# Fitting a minibinder to an alcohol dehydrogenase-like domain

A surface rich in glycine and proline poses an awkward chemical problem. It offers few charged partners, so a binder must cover nonpolar groups while satisfying the exposed backbone between them. The site considered here, on an alcohol dehydrogenase-like N-terminal domain-containing protein, sets loops of this kind beside a short helix.

Target sequence: MAQVVKVHGQGDVRLEAYERPPTGPRDIVVKLKVAGICGSDLLYIRIGGIPPGHVTAIGHEAAGIVVEVGSEVEDITVGLRVVVNPMETPSNIGSGGPEGAFTQELLVRDAKLGVSVLPIPDDIP

Starting minibinder, 79 residues: SEEERYYFRRLKSLKRKIKQGASDEYIAKSLISLALIKYYLFPDADAKAFNEVYNLLTKKQKKEYDKYAEESRKFLENQ

Co-folded model of the target and the binder:
Amino acid sequence: MAQVVKVHGQGDVRLEAYERPPTGPRDIVVKLKVAGICGSDLLYIRIGGIPPGHVTAIGHEAAGIVVEVGSEVEDITVGLRVVVNPMETPSNIGSGGPEGAFTQELLVRDAKLGVSVLPIPDDIP
Amino acid sequence: SEEERYYFRRLKSLKRKIKQGASDEYIAKSLISLALIKYYLFPDADAKAFNEVYNLLTKKQKKEYDKYAEESRKFLENQ
């Protein structure tokens, strides 16, 4: 059972159980190694979600290893180290969509190499 | 700052997605998010880029955006 951080109101941050949707044919799953906190995440907590009053899965700066690829995904392989580019996903990860990066395994919808996920050079930890 | 650069990059990405036919809901939620980020984190940042995106919105999209903006205002007033 995976967990995710969600904002439920001003200052109301919860780590809660999360049932990740099944991986669609164009999706991938990234096992996260790093998720960064930035000023917009703190703002969303302060104002009670985005839009304010909406339960929000926060976190958008994320890197990890691809552990699952959908059946139609041709340009991304399991084992690839990637940074997720949240603004190039259909769900706008961490900024109002259903996915947030403070989780163990992040679903990246309609993944495209060089667009929504960027490979990490081997010489970067 | 890197966060301010990210804000401007999100505006540019949203402008592209509007031209590509993103849903009214996605556009409205994204734009209110960026408005609040600018208001609270970067109040002195140049408004031109935000206004360019806002001015691309159809009347229906502006109405959807205004709905979320009013909901946000009411929520924050009642806290």

All structures are predicted, and every effect on binding is a computational judgment of the modelled interface rather than a measurement.

Initially, binder helix 1 runs past target M87, helix 2 lies against target L43, Y44 and I47, and helix 4 covers target P51 and P52. Each candidate is built from, and compared with, the best design so far, called the incumbent.

## E64→K and F75→Y

In binder helix 4, E64 has no steady target contact, while F75 rests on target P52 and G53. Together, these edits increase predicted affinity, and both are carried forward. Y75 additionally reaches target Q10, and binder Y26 gains target P90. K64 makes no lasting contact, so the tyrosine's reach is a plausible cause, though neither edit is isolated.

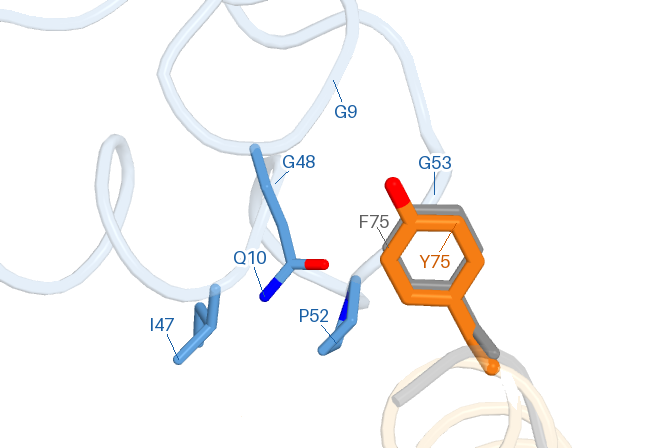
F75→Y beside target Q10, P52 and G53, with the old side chain gray, the new one orange and target residues blue. The close-ups each come from a single predicted structure, whose polar contacts are dashed; the text goes by what most predictions agree on, which may be fewer bonds.

## I32→R and L36→F

In binder helix 2, I32 grazes target I50 and P51, and L36 lies against target I47, I50 and P52. The predicted effect is strongly unfavorable for binding. The candidate cannot be placed reliably; a charge beside this nonpolar patch may be costly, but the edits cannot be separated.

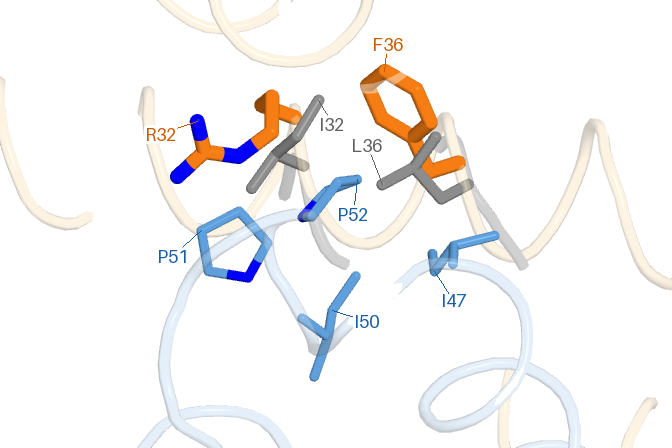
I32→R and L36→F beside target I47, I50, P51 and P52.

## Y75→H

Binder Y75 touches target Q10, P52 and G53. Histidine here is predicted to weaken the interaction. H75 keeps only P52, although binder Y26 gains target S91. The smaller, more polar ring probably covers the loop less well.

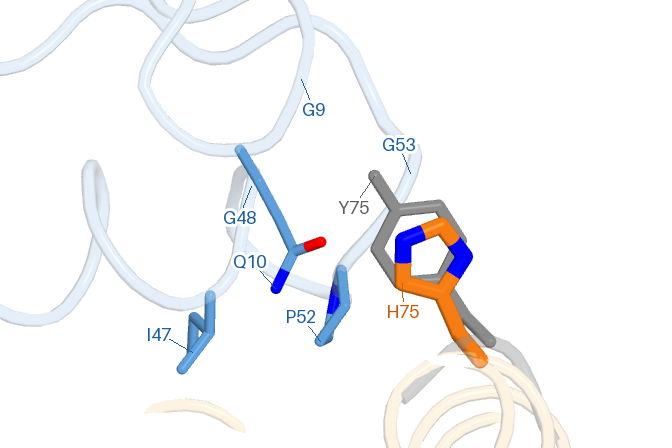
Y75→H near target Q10, P52 and G53.

## E3→L, K17→H, I32→V and L41→H

Binder E3 touches target C38 and hydrogen-bonds to the G39 backbone, while binder K17 bonds to the target backbone at M87 and T89. Binder I32 skims target I50 and P51, and binder L41 meets target L43. The computed consequence is greatly weakened binding. No dependable arrangement emerges, so lost backbone bonds are only one possible cause.

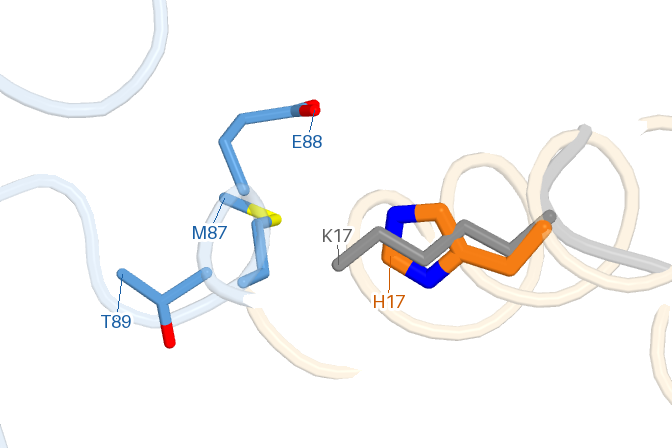
K17→H, laid onto the earlier design's pose, near target M87, E88 and T89.

## I37→Q and Q79→H

Binder I37, in helix 2, contacts target S40 and Y44; the binder's terminal Q79 contacts target Q10. When these edits enter the incumbent, predicted binding is essentially unchanged, and neither is kept. Q37 retains S40 and hydrogen-bonds to Y44, perhaps offsetting H79's fainter touch on Q10 and binder E3's loss of target C38.

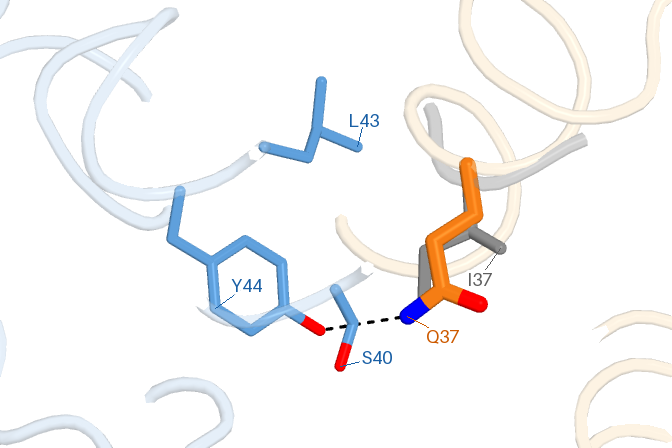
I37→Q beside target S40, L43 and Y44.

## R9→K

Binder R9, in helix 1, leans on target M87. Modelled binding holds steady versus the incumbent, which keeps arginine. Lysine makes the same contact, suggesting that either aliphatic stem serves.

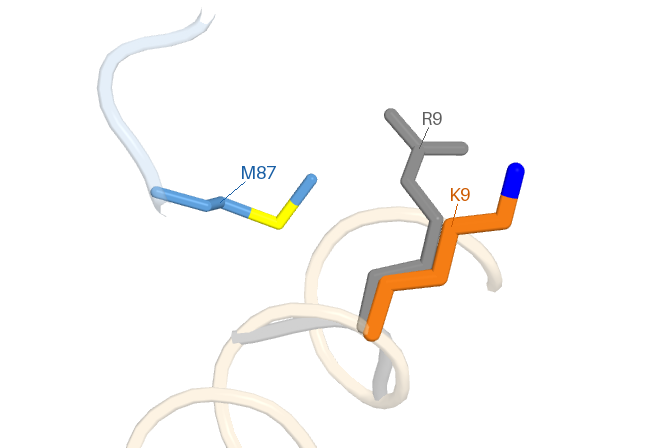
R9→K beside target M87.

## Y26→L, S72→N and Q79→R

Binder Y26, in helix 2, touches target P90 and N92, while binder S72 and Q79 touch target P52 and Q10 respectively. These edits sharply decrease predicted affinity. The binder's placement becomes uncertain, leaving no contacts to explain which edit matters.

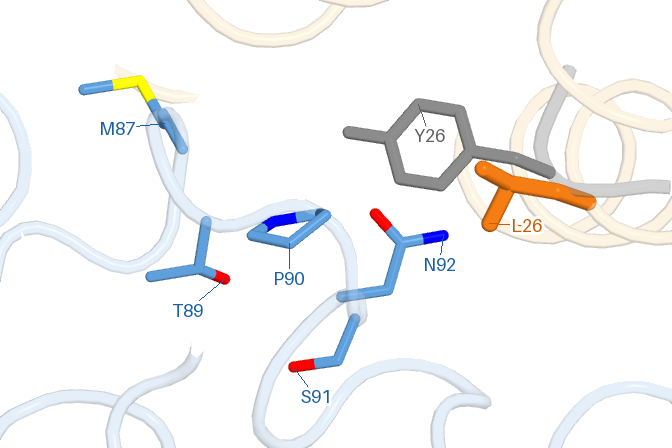
Y26→L near target P90, S91 and N92.

## K29→F, L41→F and Y75→D

Binder K29, in helix 2, hydrogen-bonds to the backbone of target G96; binder L41 meets target L43, and binder Y75 spans target Q10, P52 and G53. The expected effect on binding is highly unfavorable. No trustworthy complex results. Losing the ring at 75 may contribute, as the histidine result suggests, but phenylalanine also cannot supply lysine's hydrogen bond.

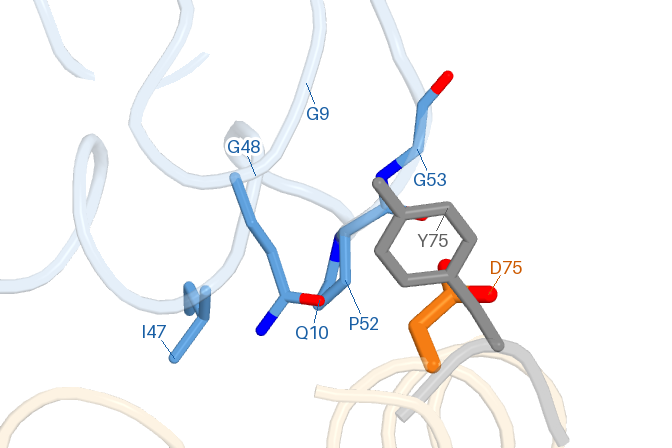
Y75→D, laid onto the earlier design's pose, near target Q10, P52 and G53.

## S13→R and I37→Y

Binder S13, in helix 1, hydrogen-bonds to the backbone of target M87, and binder I37 rests on target S40 and Y44. This pair weakens the modelled interaction. R13 keeps the bond and adds a salt bridge to target E88, while Y37 trades target Y44 for L43. Binder E3 and Y6 lose contacts with target C38, G39 and H60, suggesting that the added bulk shifts helix 1.

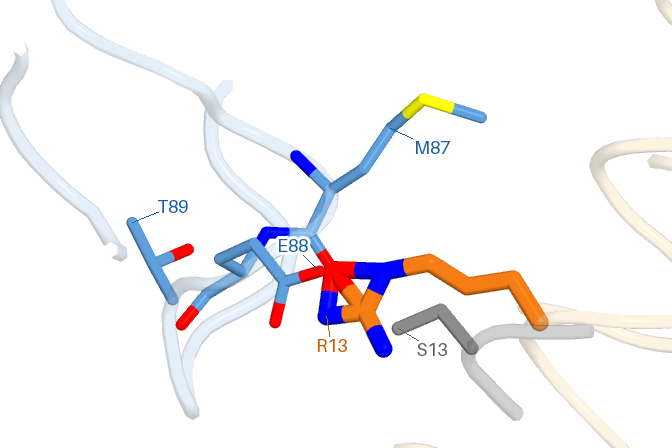
S13→R beside target M87, E88 and T89.

## K29→R, I37→P and Y40→W

Along binder helix 2, K29 bonds to target G96, I37 touches target S40 and Y44, and Y40 covers target L43, R46 and I47. The predicted consequence is much weaker binding. The candidate has no reliable docking geometry. Proline, lacking an amide hydrogen, may disrupt the helix, though it is not tested alone.

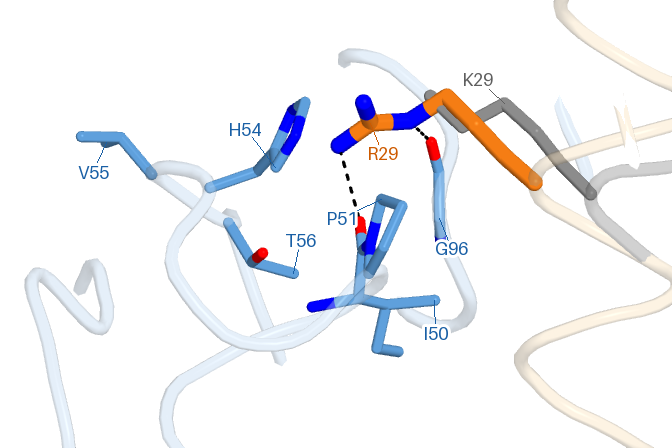
K29→R near target I50, P51 and G96.

## Y26→F and S30→G

Binder Y26 lies against target P90 and N92, and binder S30, a turn along helix 2, hydrogen-bonds to that same N92. With both edits introduced, predicted binding improves, and the candidate becomes the incumbent. F26 adds target S91 and a backbone hydrogen bond to N92, which G30 only brushes. Trimming both side chains may let the helix settle closer.

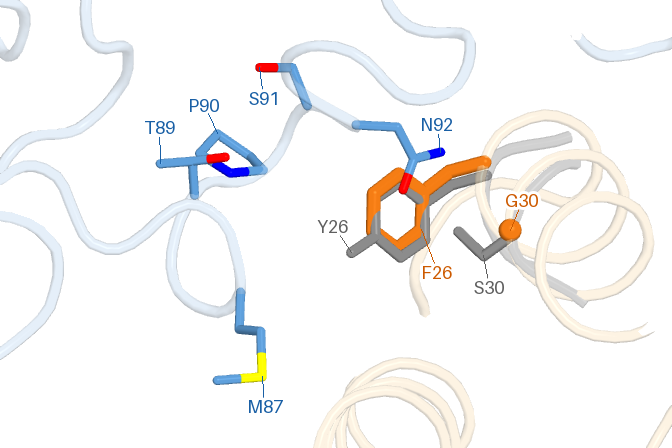
Y26→F and S30→G beside target P90, S91 and N92.

## F26→D, Y39→K and F42→V

Binder F26 covers target P90, S91 and N92; binder Y39, in helix 2, and F42, in the following loop, have no persistent target partner. Computed binding improves over the incumbent, and all three edits are kept. D26 retains only the backbone bond to N92. Binder R10 and R16 gain hydrogen bonds to target Y44 and M87, while binder E3 and K29 lose theirs to target G39 and G96. These mixed changes do not clearly explain the gain.

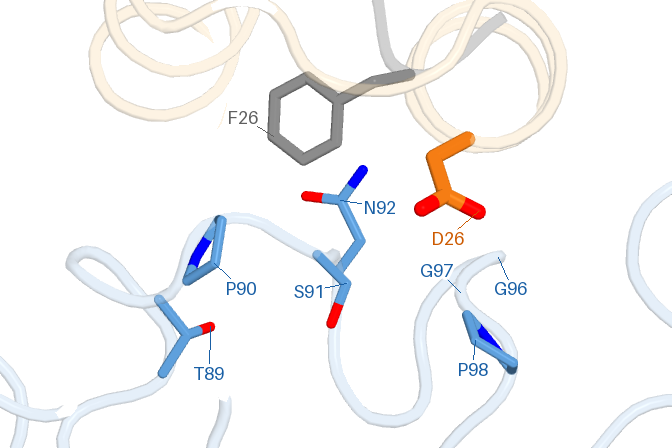
F26→D near target P90, S91 and N92.

## E2→G, E3→Y, A22→Q and L36→Y

Binder E2 and E3, in helix 1, make no steady contact in this incumbent. Binder loop residue A22 grazes target P90, and binder L36 meets target I47 and P52. The four edits increase predicted affinity and are carried forward.

G2 stays free of the target, Y3 rests on target G39, Q22 touches P90 and bonds to its backbone, and Y36 keeps leucine's partners. Broader coverage may outweigh hydrogen bonds lost elsewhere. A ring evidently can fit at 36, which casts suspicion on I32→R in the earlier pair.

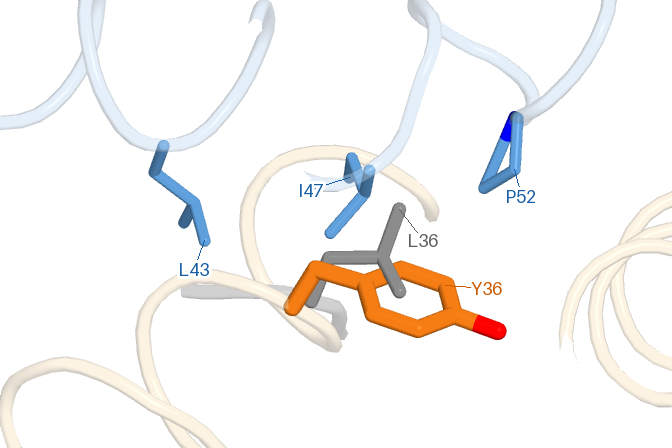
L36→Y beside target L43, I47 and P52.

## Y75→K

Binder Y75 still spans target Q10, P52 and G53. The modelled effect of lysine is strongly unfavorable for binding. K75 holds only G53, and distant contacts rearrange, with binder Q22 losing its packing against target P90. A flexible, charged chain probably cannot replace a flat ring against proline.

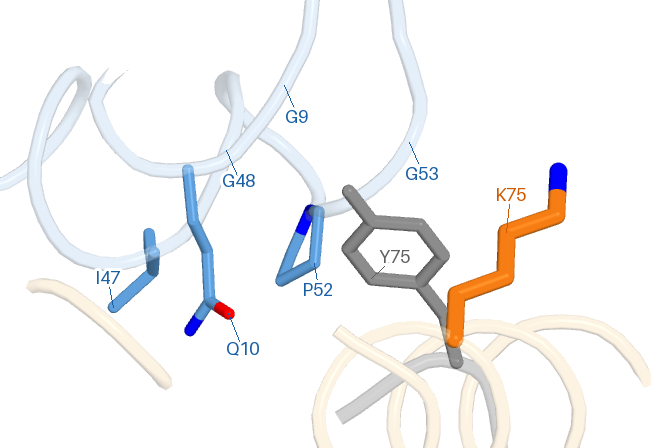
Y75→K near target Q10, P52 and G53.

## Q22→M

Binder Q22 touches target P90 and hydrogen-bonds to its backbone. Methionine here strengthens the predicted interaction and is retained. M22 lies against target S91 instead; binder K17 gains a bond to the backbone of target P86, while binder D26 loses its bond to target N92. The unbranched, nonpolar chain may seat more comfortably along this loop.

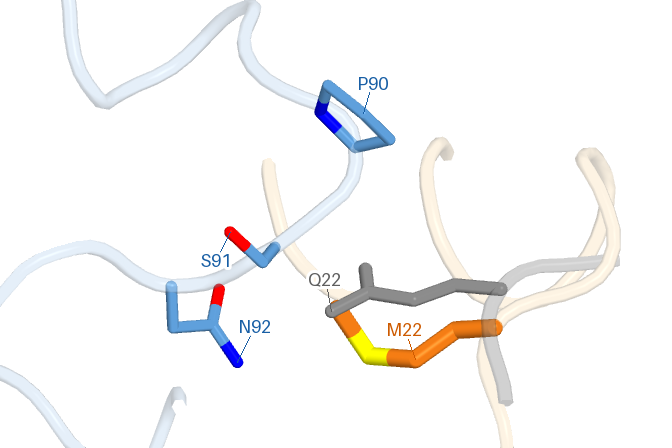
Q22→M beside target P90, S91 and N92.

## Y6→F and K29→V

Binder Y6, in helix 1, contacts target M87, and binder K29 contacts target P51 and G96. The expected consequence is weakened binding. Both replacements keep those partners, but binder R16 and K17 lose bonds to the target backbone as others form. The contacts offer no clear explanation.

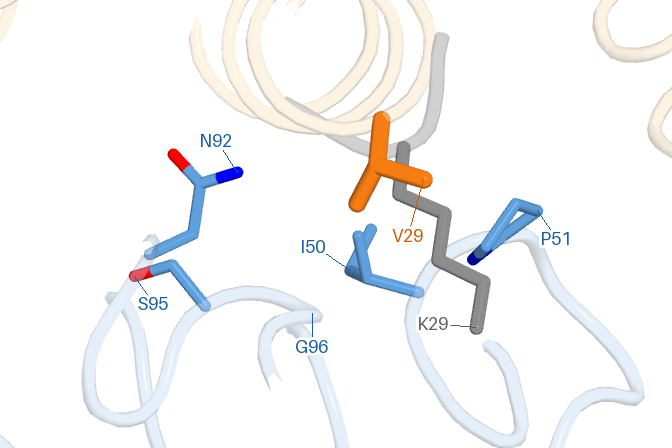
K29→V near target I50, P51 and G96.

## S13→A and M22→L

Binder S13 bonds to the backbone of target M87, and binder M22 rests on target S91. When these edits enter the incumbent, predicted binding is weakened. A13 still touches M87 but loses the bond, and L22 shifts to target P90. Binder R10, R16 and K17 also lose hydrogen bonds, suggesting a loosened polar network, for which either edit could be responsible.

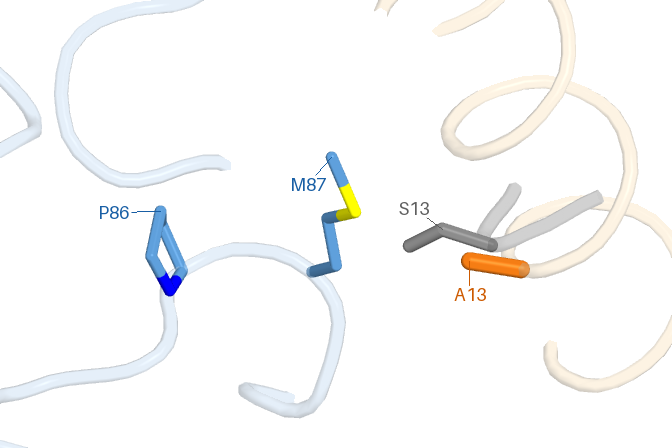
S13→A beside target P86 and M87.

## The resulting design

The best design overall is the incumbent established by Q22→M, predicted to bind far better than the start. It carries E2→G, E3→Y, A22→M, Y26→D, S30→G, L36→Y, Y39→K, F42→V, E64→K and F75→Y, and its interface is modelled with confidence.

Final sequence: SGYERYYFRRLKSLKRKIKQGMSDEDIAKGLISLAYIKKYLVPDADAKAFNEVYNLLTKKQKKKYDKYAEESRKYLENQ

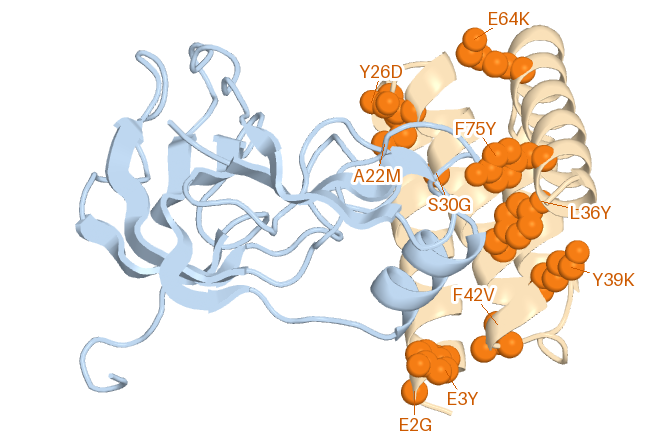
The final complex, with the target pale blue, the binder pale orange and side chains that differ from the start as orange spheres.

## What this target wants from a binder

The predictions favor broad, largely nonpolar coverage of target L43, I47, P51 and P52, supplied by binder I32, Y36, I37, Y40, L41, Y68, Y75 and L76. The clearest preference is for tyrosine at binder position 75, where histidine and especially lysine fare worse. Position 37 appears to tolerate glutamine.

Along the target loop from P86 to N92, the predictions favor hydrogen-bond donors that reach the backbone: binder S13, R16 and K17. Nearby, binder R10 bonds to target Y44 and S95, and binder Y6 and R9 cover target M87, with lysine serving equally at 9. Methionine is preferred to glutamine at binder position 22, and position 26 need not be aromatic.

On the weaker evidence of combined edits, the predictions disfavor charge at binder position 32, proline within helix 2, and added bulk at 13 and 37 together. An extra salt bridge or hydrogen bond does not by itself ensure stronger predicted binding; the fit of the whole interface appears to matter more.